# Substitutions in a nanobody against a hydrogenase subunit D domain protein

The target is a bacterial F420-non-reducing hydrogenase iron-sulfur subunit D domain-containing protein.

Target sequence: MKFNTVPKLTLFHCLNSFEEPSSPIDGCEVKTVRMACSSMTKDVHLLRAFEAGADAVLVLVCPGKSCRHAEGSLRASKRVDYVKTILDSIGMDGRRLNIFNTTAKDKGAITKIIQNTLLDLQTLGPNPALNHLN

Starting nanobody, numbered sequentially along the chain: QVQLQESGGGLVQPGGSLRLSCAASGSDFSEYTFGWYRQPPGKQREWVATIVPGDIIFYADSVKGRFAISRDNAKNTVYLQMNDLKPEDTAVYYCNAMNYYENSWGQGTQVTVSS

Here is the predicted structure of the unmutated complex.
Amino acid sequence: MKFNTVPKLTLFHCLNSFEEPSSPIDGCEVKTVRMACSSMTKDVHLLRAFEAGADAVLVLVCPGKSCRHAEGSLRASKRVDYVKTILDSIGMDGRRLNIFNTTAKDKGAITKIIQNTLLDLQTLGPNPALNHLN
Amino acid sequence: QVQLQESGGGLVQPGGSLRLSCAASGSDFSEYTFGWYRQPPGKQREWVATIVPGDIIFYADSVKGRFAISRDNAKNTVYLQMNDLKPEDTAVYYCNAMNYYENSWGQGTQVTVSS
């Protein structure tokens, strides 16, 4: 399947994990959800993003103890894995959802994450839960 | 561990309606993700509908607009309202419950859509 428009990405992040660029990111539409701590992103938030039409969802968490939640990264990864299971069960494919430890200053790493996500979407196609009816 | 019991299957004519029920026993009903799946004769089990905590709902394309999944937390029951039934809807329908720790299935209920 091919996209009718550019792919839609939703990024959950905190101030320390992602800094929104001054210009649009080429090749995709990005919606950002800034949180005090992105490791606290819940499965409902992730699924709501897909329900709203995101083709892929990224959770960008700050590394180590910066987030002040000692087990936050582990719990967030478990939550992402559970949502991937749901995505697989409904024919969306869990590869649409990913979590990374990032710092906002490492623009190269963030750019690479987005580029790899767009490559995955070339194979996966647009969000199949969104049927365009006239 | 949650235990699931489906009911409400039967024989119905094309264009008819049925309402399936899935009674869940156990704690934390409101925290489960529930799904309906079906296995048509001679085919693999396929996904039909899912309702997650917060009442986010997804449907397979083949049933959109005809089927409605819902839950009643007070009765610990999940429903599948099936309208405008077609012969291709003939299958054993299974209820599924998932959370972070478990993935449980009911025994299934037969739905037959025939003239």

Every structure and outcome here comes from computational prediction, and none has been measured in an experiment.

## Step 1: p.Phe58Asn

The substitution p.Phe58Asn, in the nanobody's CDR2, is predicted to be very harmful. Phe58 rests against target Ile90, whereas the asparagine variant cannot be placed reliably on the target. A small polar amide is probably a poor replacement for a ring covering a hydrophobic side chain. The starting design remains the incumbent, the best so far.

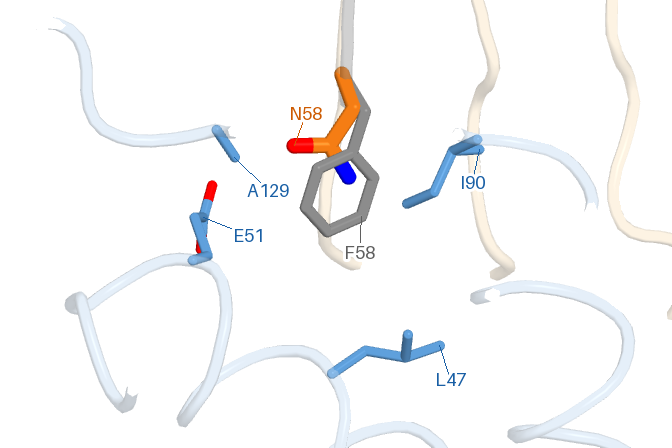
Old (gray) and new (orange) side chains of p.Phe58Asn, overlaid on the incumbent's pose, with target Leu47, Glu51, Ile90 and Ala129 (blue). Throughout, dashed lines are the polar contacts of just the one model drawn; the description keeps to bonds found in a majority of the models.

## Step 2: p.Thr33Val, p.Ile56Met, p.Tyr100Arg

With one substitution in each CDR, predicted affinity falls. Valine lacks the hydroxyl of Thr33 and loses its hydrogen bond to target Tyr82. Met56 gives up target Val44, and binder Val52 loses target Leu47, although binder Lys64 gains target His132.

Arg100 turns a hydrogen bond with target Asp43 into a salt bridge, but also sits near target Arg79, where repulsion may offset the gain. All three substitutions are discarded.

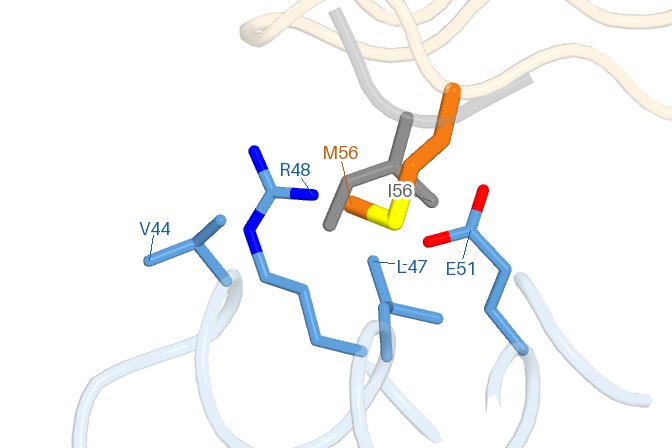
The p.Ile56Met site with target Val44, Leu47, Arg48 and Glu51.

## Step 3: p.Ile56Leu, p.Ile57Phe, p.Phe58Leu

This CDR2 variant is expected to be a weaker binder. Leu56 keeps the packing against target Val44, Leu47 and Arg48 but loses Glu51, while Leu58 meets target Glu51 instead of Ile90. New hydrogen bonding from framework Tyr37 to target Ser89 does not compensate. All three replacements are hydrophobic, which suggests that shape matters too. The incumbent stands.

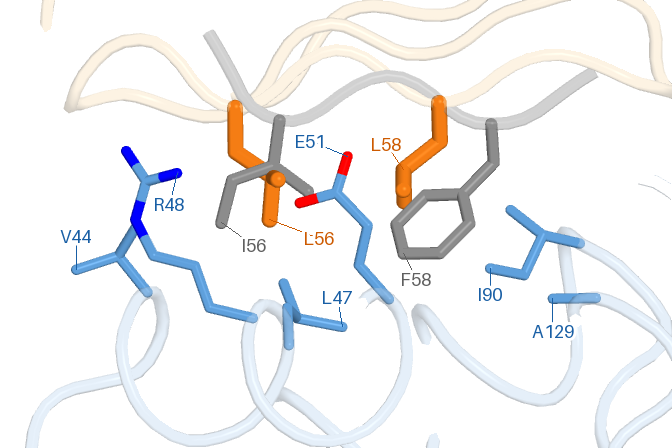
The p.Ile56Leu and p.Phe58Leu sites with target Val44, Leu47, Glu51 and Ile90.

## Step 4: p.Ile56Lys, p.Ile57Tyr, p.Tyr100Glu

Predicted affinity decreases sharply with these CDR2 and CDR3 substitutions, and they are dropped. In the incumbent, Ile56 lies along a target helix and Tyr100 touches target Asp43, Arg79 and Tyr82; the variant has no dependable binding mode. Placing lysine's charge by target Val44 and Leu47 could be costly, but the three effects cannot be separated.

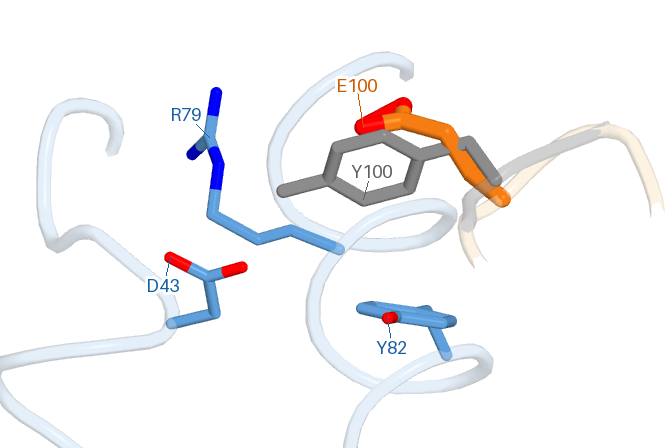
The p.Tyr100Glu substitution overlaid on the incumbent's pose, with target Asp43, Arg79 and Tyr82.

## Step 5: p.Ile57Glu

On its own, p.Ile57Glu in CDR2 is predicted to be deleterious. Ile57 only grazes target Glu51, and Glu57 makes no consistent contact. Repulsion between the two carboxylates is possible, though the contacts do not establish a cause. Isoleucine stays.

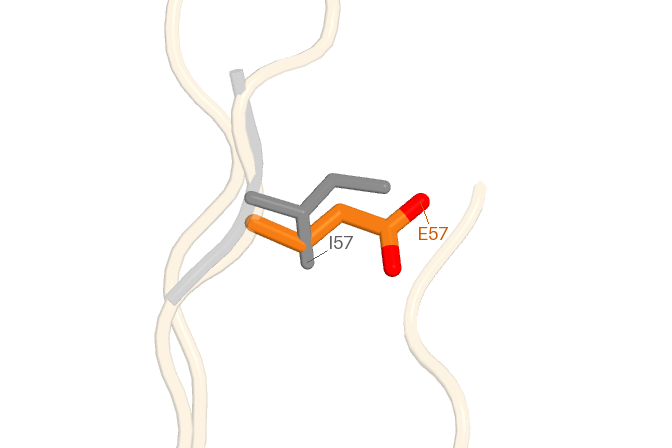
The p.Ile57Glu site, with no target residue close enough to draw.

## Step 6: p.Gly54Arg, p.Ile56Tyr, p.Tyr100Phe

Together, these substitutions are predicted to be very harmful. In the incumbent, the Gly54 backbone hydrogen-bonds to target Arg48, and Tyr100 to target Asp43. The variant's placement is uncertain. Arg54 might repel target Arg48, Tyr56 might crowd the helix, and Phe100 has no hydroxyl to offer. None is kept.

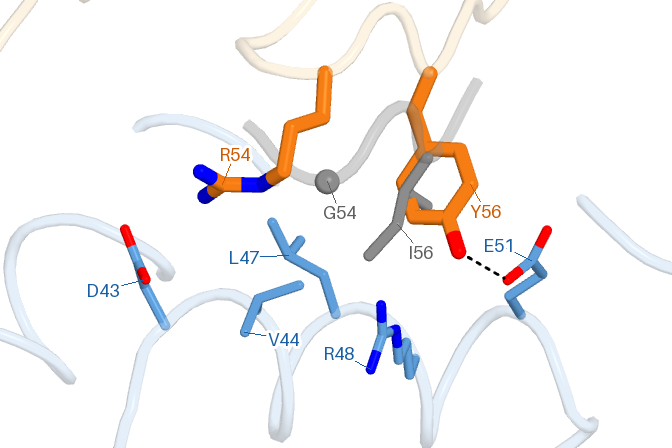
The p.Ile56Tyr and p.Gly54Arg sites with target Asp43, Val44, Leu47, Arg48 and Glu51.

## Step 7: p.Phe58Ile

Predicted affinity falls steeply with p.Phe58Ile. The contact between Phe58 and target Ile90 gives way to an ill-defined complex. Hydrophobicity alone therefore seems insufficient: a shorter, β-branched side chain probably cannot match the ring's reach and flat face. Phenylalanine stays.

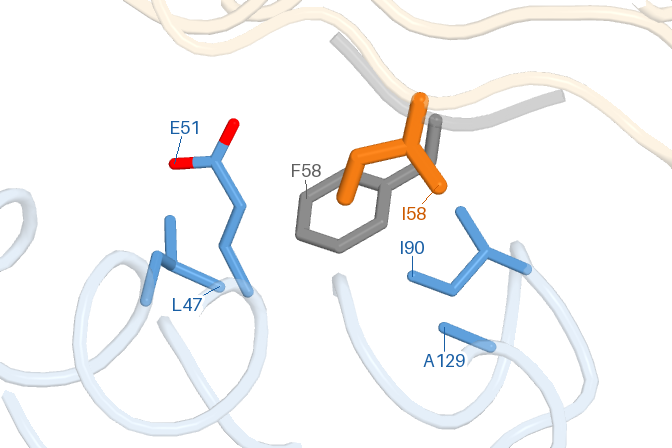
The p.Phe58Ile site with target Leu47, Glu51, Ile90 and Ala129.

## Step 8: p.Ile56Pro, p.Asn99His, p.Tyr100Asp

This combination is expected to give a much weaker binder and is set aside. Binder Asn99 only brushes target Tyr82, but Ile56 and Tyr100 both pack against the target, and no convincing complex emerges after the change. Proline may distort CDR2, while aspartate offers little of tyrosine's packing surface.

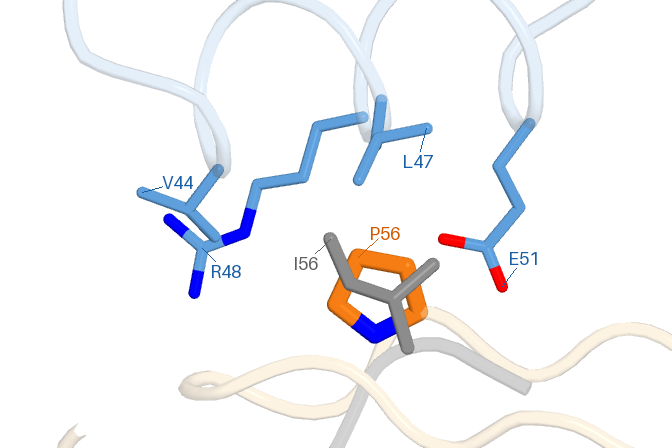
The p.Ile56Pro site with target Val44, Leu47, Arg48 and Glu51.

## Step 9: p.Met98Arg

Predicted affinity rises with p.Met98Arg in CDR3. Met98 makes a backbone hydrogen bond to target Tyr82 and lies against target Thr85 and Ile86. Arg98 keeps the bond but loses that packing, so these contacts do not explain the gain. The variant becomes the incumbent, and Arg98 is carried forward.

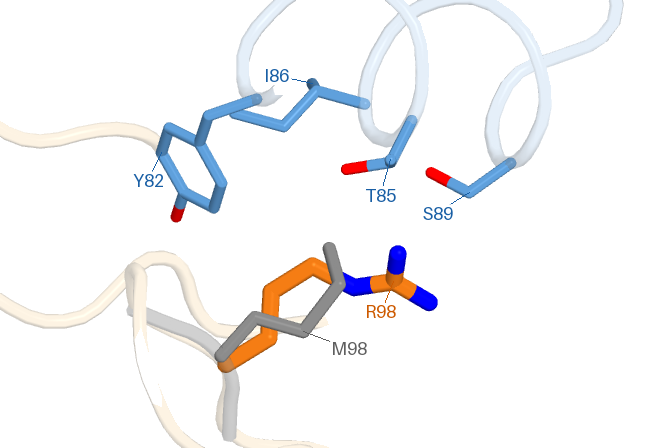
The p.Met98Arg site with target Tyr82, Thr85, Ile86 and Ser89.

## Step 10: p.Gly54Gln, p.Ile56Ala, p.Phe58Val

These CDR2 substitutions are predicted to be strongly deleterious. In the new incumbent, Phe58 touches target Glu51, Ile90 and Met92, beside the patch covered by Ile56. Shrinking both side chains plausibly removes much of the nonpolar interface, and the variant finds no reliable fit. It is discarded.

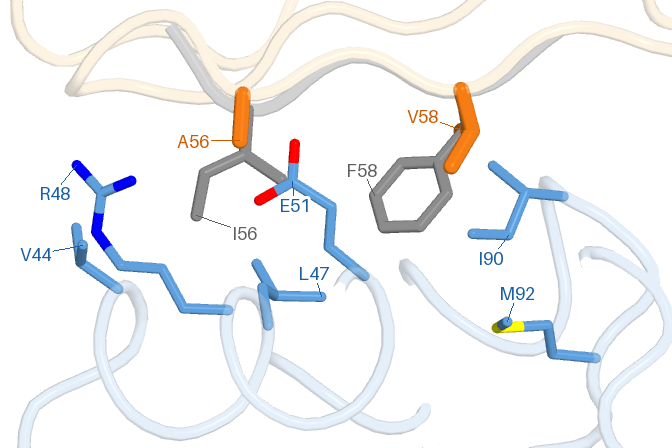
The p.Ile56Ala and p.Phe58Val substitutions overlaid on the incumbent's pose, with target Val44, Leu47, Glu51, Ile90 and Met92.

## Step 11: p.Val52Tyr, p.Pro53Asn, p.Ile56Met

With these three CDR2 changes, predicted affinity decreases greatly. In the incumbent, Val52 sits against target Leu47 and Pro53 skims target Val44; the variant's contacts cannot be trusted. Tyrosine may be too bulky here, and losing proline may loosen the loop that presents position 56. The incumbent is unchanged.

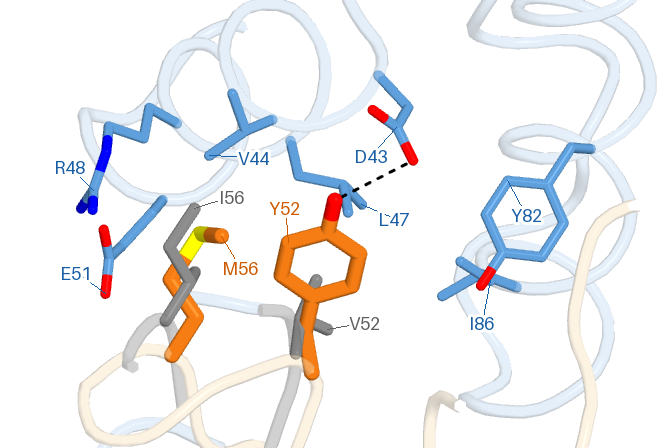
The p.Ile56Met and p.Val52Tyr sites with target Val44, Leu47, Arg48, Tyr82 and Ile86.

## Step 12: p.Gly54Ser, p.Ile56Thr, p.Ile57Leu

A far weaker binder is expected from this CDR2 set, which is not retained. No well-defined complex is obtained. Threonine preserves isoleucine's branching but brings a hydroxyl to the position facing target Val44 and Leu47. Serine could also disturb the backbone bond to target Arg48.

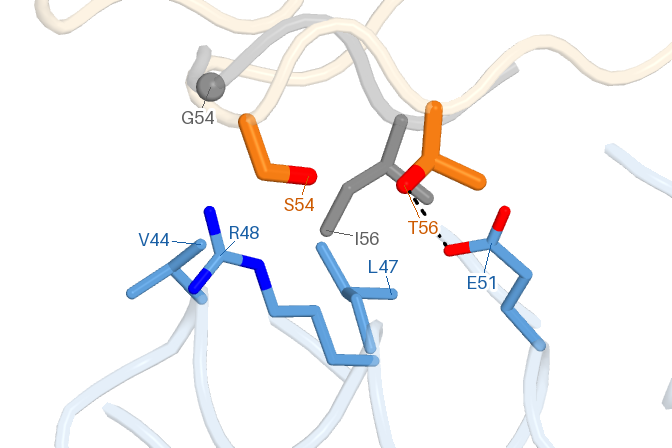
The p.Ile56Thr and p.Gly54Ser sites with target Val44, Leu47, Arg48 and Glu51.

## Step 13: p.Gly54Gln, p.Phe58Tyr, p.Tyr100Val

This trio is predicted to be very harmful, and the incumbent holds. The variant's orientation on the target is unresolved. Tyr58 keeps the ring but adds a hydroxyl that may fit poorly near target Ile90 and Met92, while Val100 has no polar group for target Asp43. Gln54 may contribute too.

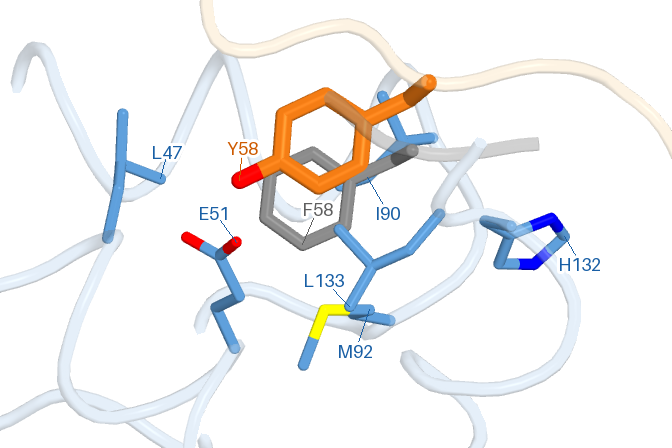
The p.Phe58Tyr site with target Leu47, Glu51, Ile90, Met92, His132 and Leu133.

## Step 14: p.Gly54Ser

With p.Gly54Ser alone, predicted affinity falls sharply. Ser54 gains contact with target Val44, but the backbone hydrogen bond to target Arg48 disappears, suggesting that the bond is worth more than the added packing. This substitution could by itself account for step 12, and it is rejected.

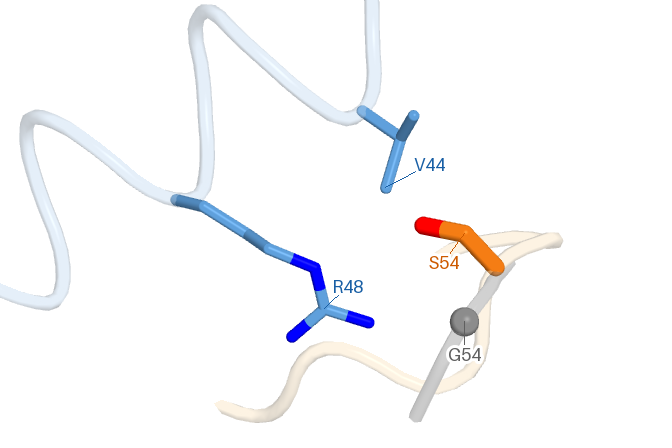
The p.Gly54Ser site with target Val44 and Arg48.

## Step 15: p.Thr50Val, p.Ile56Val, p.Phe58Glu

These CDR2 replacements are predicted to be highly deleterious. Binder Thr50 and Phe58 both lean on target Ile90 in the incumbent, whereas the variant has no credible placement. Glu58 would put a charge near that hydrophobic residue and the like-charged target Glu51, and Val56 would cover less helix. None is carried forward.

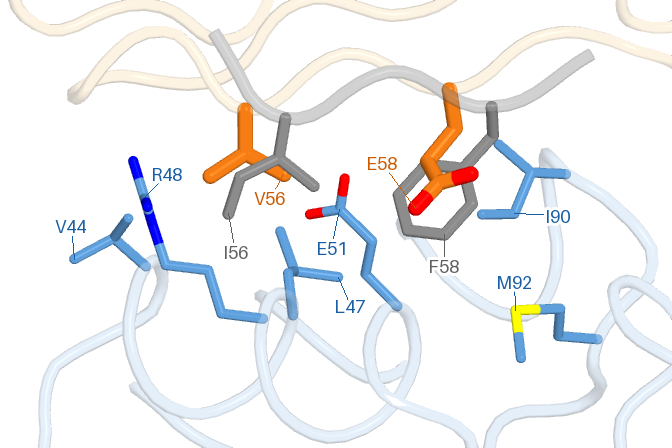
The p.Ile56Val and p.Phe58Glu sites with target Val44, Leu47, Glu51, Ile90 and Met92.

## Step 16: p.Val52Ala, p.Gly54Glu, p.Tyr100Glu

With these CDR2 and CDR3 substitutions, predicted affinity increases greatly. Ala52 retains only a light touch on target Leu47. Glu54 reaches target Val44, as serine did, yet preserves the backbone bond to target Arg48. Glu100 gives up target Asp43 and Arg79, stays against Tyr82 and forms a salt bridge with target Arg75.

Both glutamates plausibly suit this arginine-rich surface, but no single substitution can be credited, and p.Tyr100Glu also appeared in the rejected step 4. All three join Arg98 in the new incumbent.

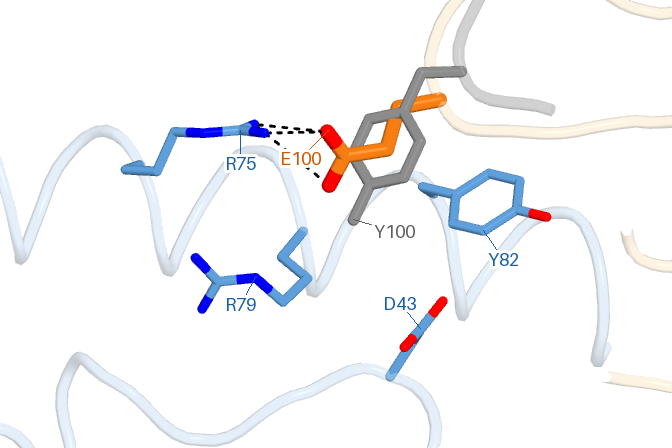
The p.Tyr100Glu site with target Asp43, Arg75, Arg79 and Tyr82.

## Step 17: p.Tyr101Ile

In CDR3, p.Tyr101Ile is predicted to be roughly neutral. Tyr101 hydrogen-bonds to target Arg75, while Ile101 has no lasting contact. The bond seems dispensable, perhaps because binder Glu100 already engages that arginine. The incumbent keeps its tyrosine.

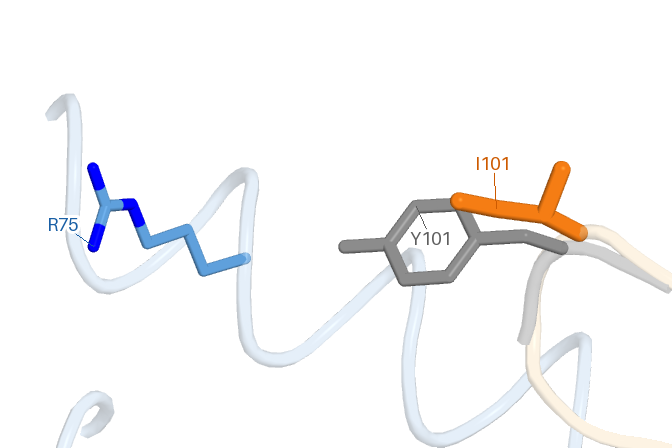
The p.Tyr101Ile site with target Arg75.

## What the target wants from a binder

The best design comes from step 16. It carries p.Val52Ala, p.Gly54Glu, p.Met98Arg and p.Tyr100Glu, has a confidently modelled interface, and is expected to be a much stronger binder than the starting nanobody.

Final sequence: QVQLQESGGGLVQPGGSLRLSCAASGSDFSEYTFGWYRQPPGKQREWVATIAPEDIIFYADSVKGRFAISRDNAKNTVYLQMNDLKPEDTAVYYCNARNEYENSWGQGTQVTVSS

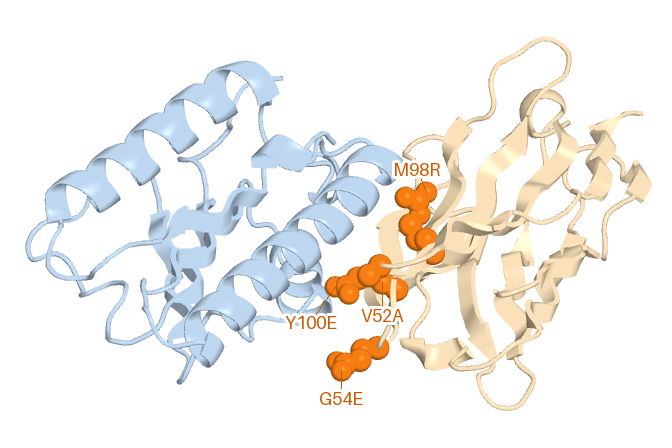
The final complex, with the target pale blue, the binder pale orange and the changed side chains as orange spheres.

The predictions favor a hydrophobic center in CDR2: isoleucine at 56 along target Val44, Leu47, Arg48 and Glu51, and phenylalanine at 58 against target Ile90 and Met92. Binder Trp47 and Thr50 also cover Ile90, and Thr33 meets target Ile86. Every variant at 56 or 58 lowers predicted affinity, although only 58 is tested alone.

Around this center, they favor a residue at 54 that preserves the backbone bond to target Arg48, arginine at 98 beside target Tyr82, and the combination of a small Ala52 with acidic Glu54 and Glu100, the last paired with target Arg75. Position 101 tolerates losing its hydrogen bond. They disfavor asparagine or isoleucine in place of the ring at 58, serine at 54 and glutamate at 57.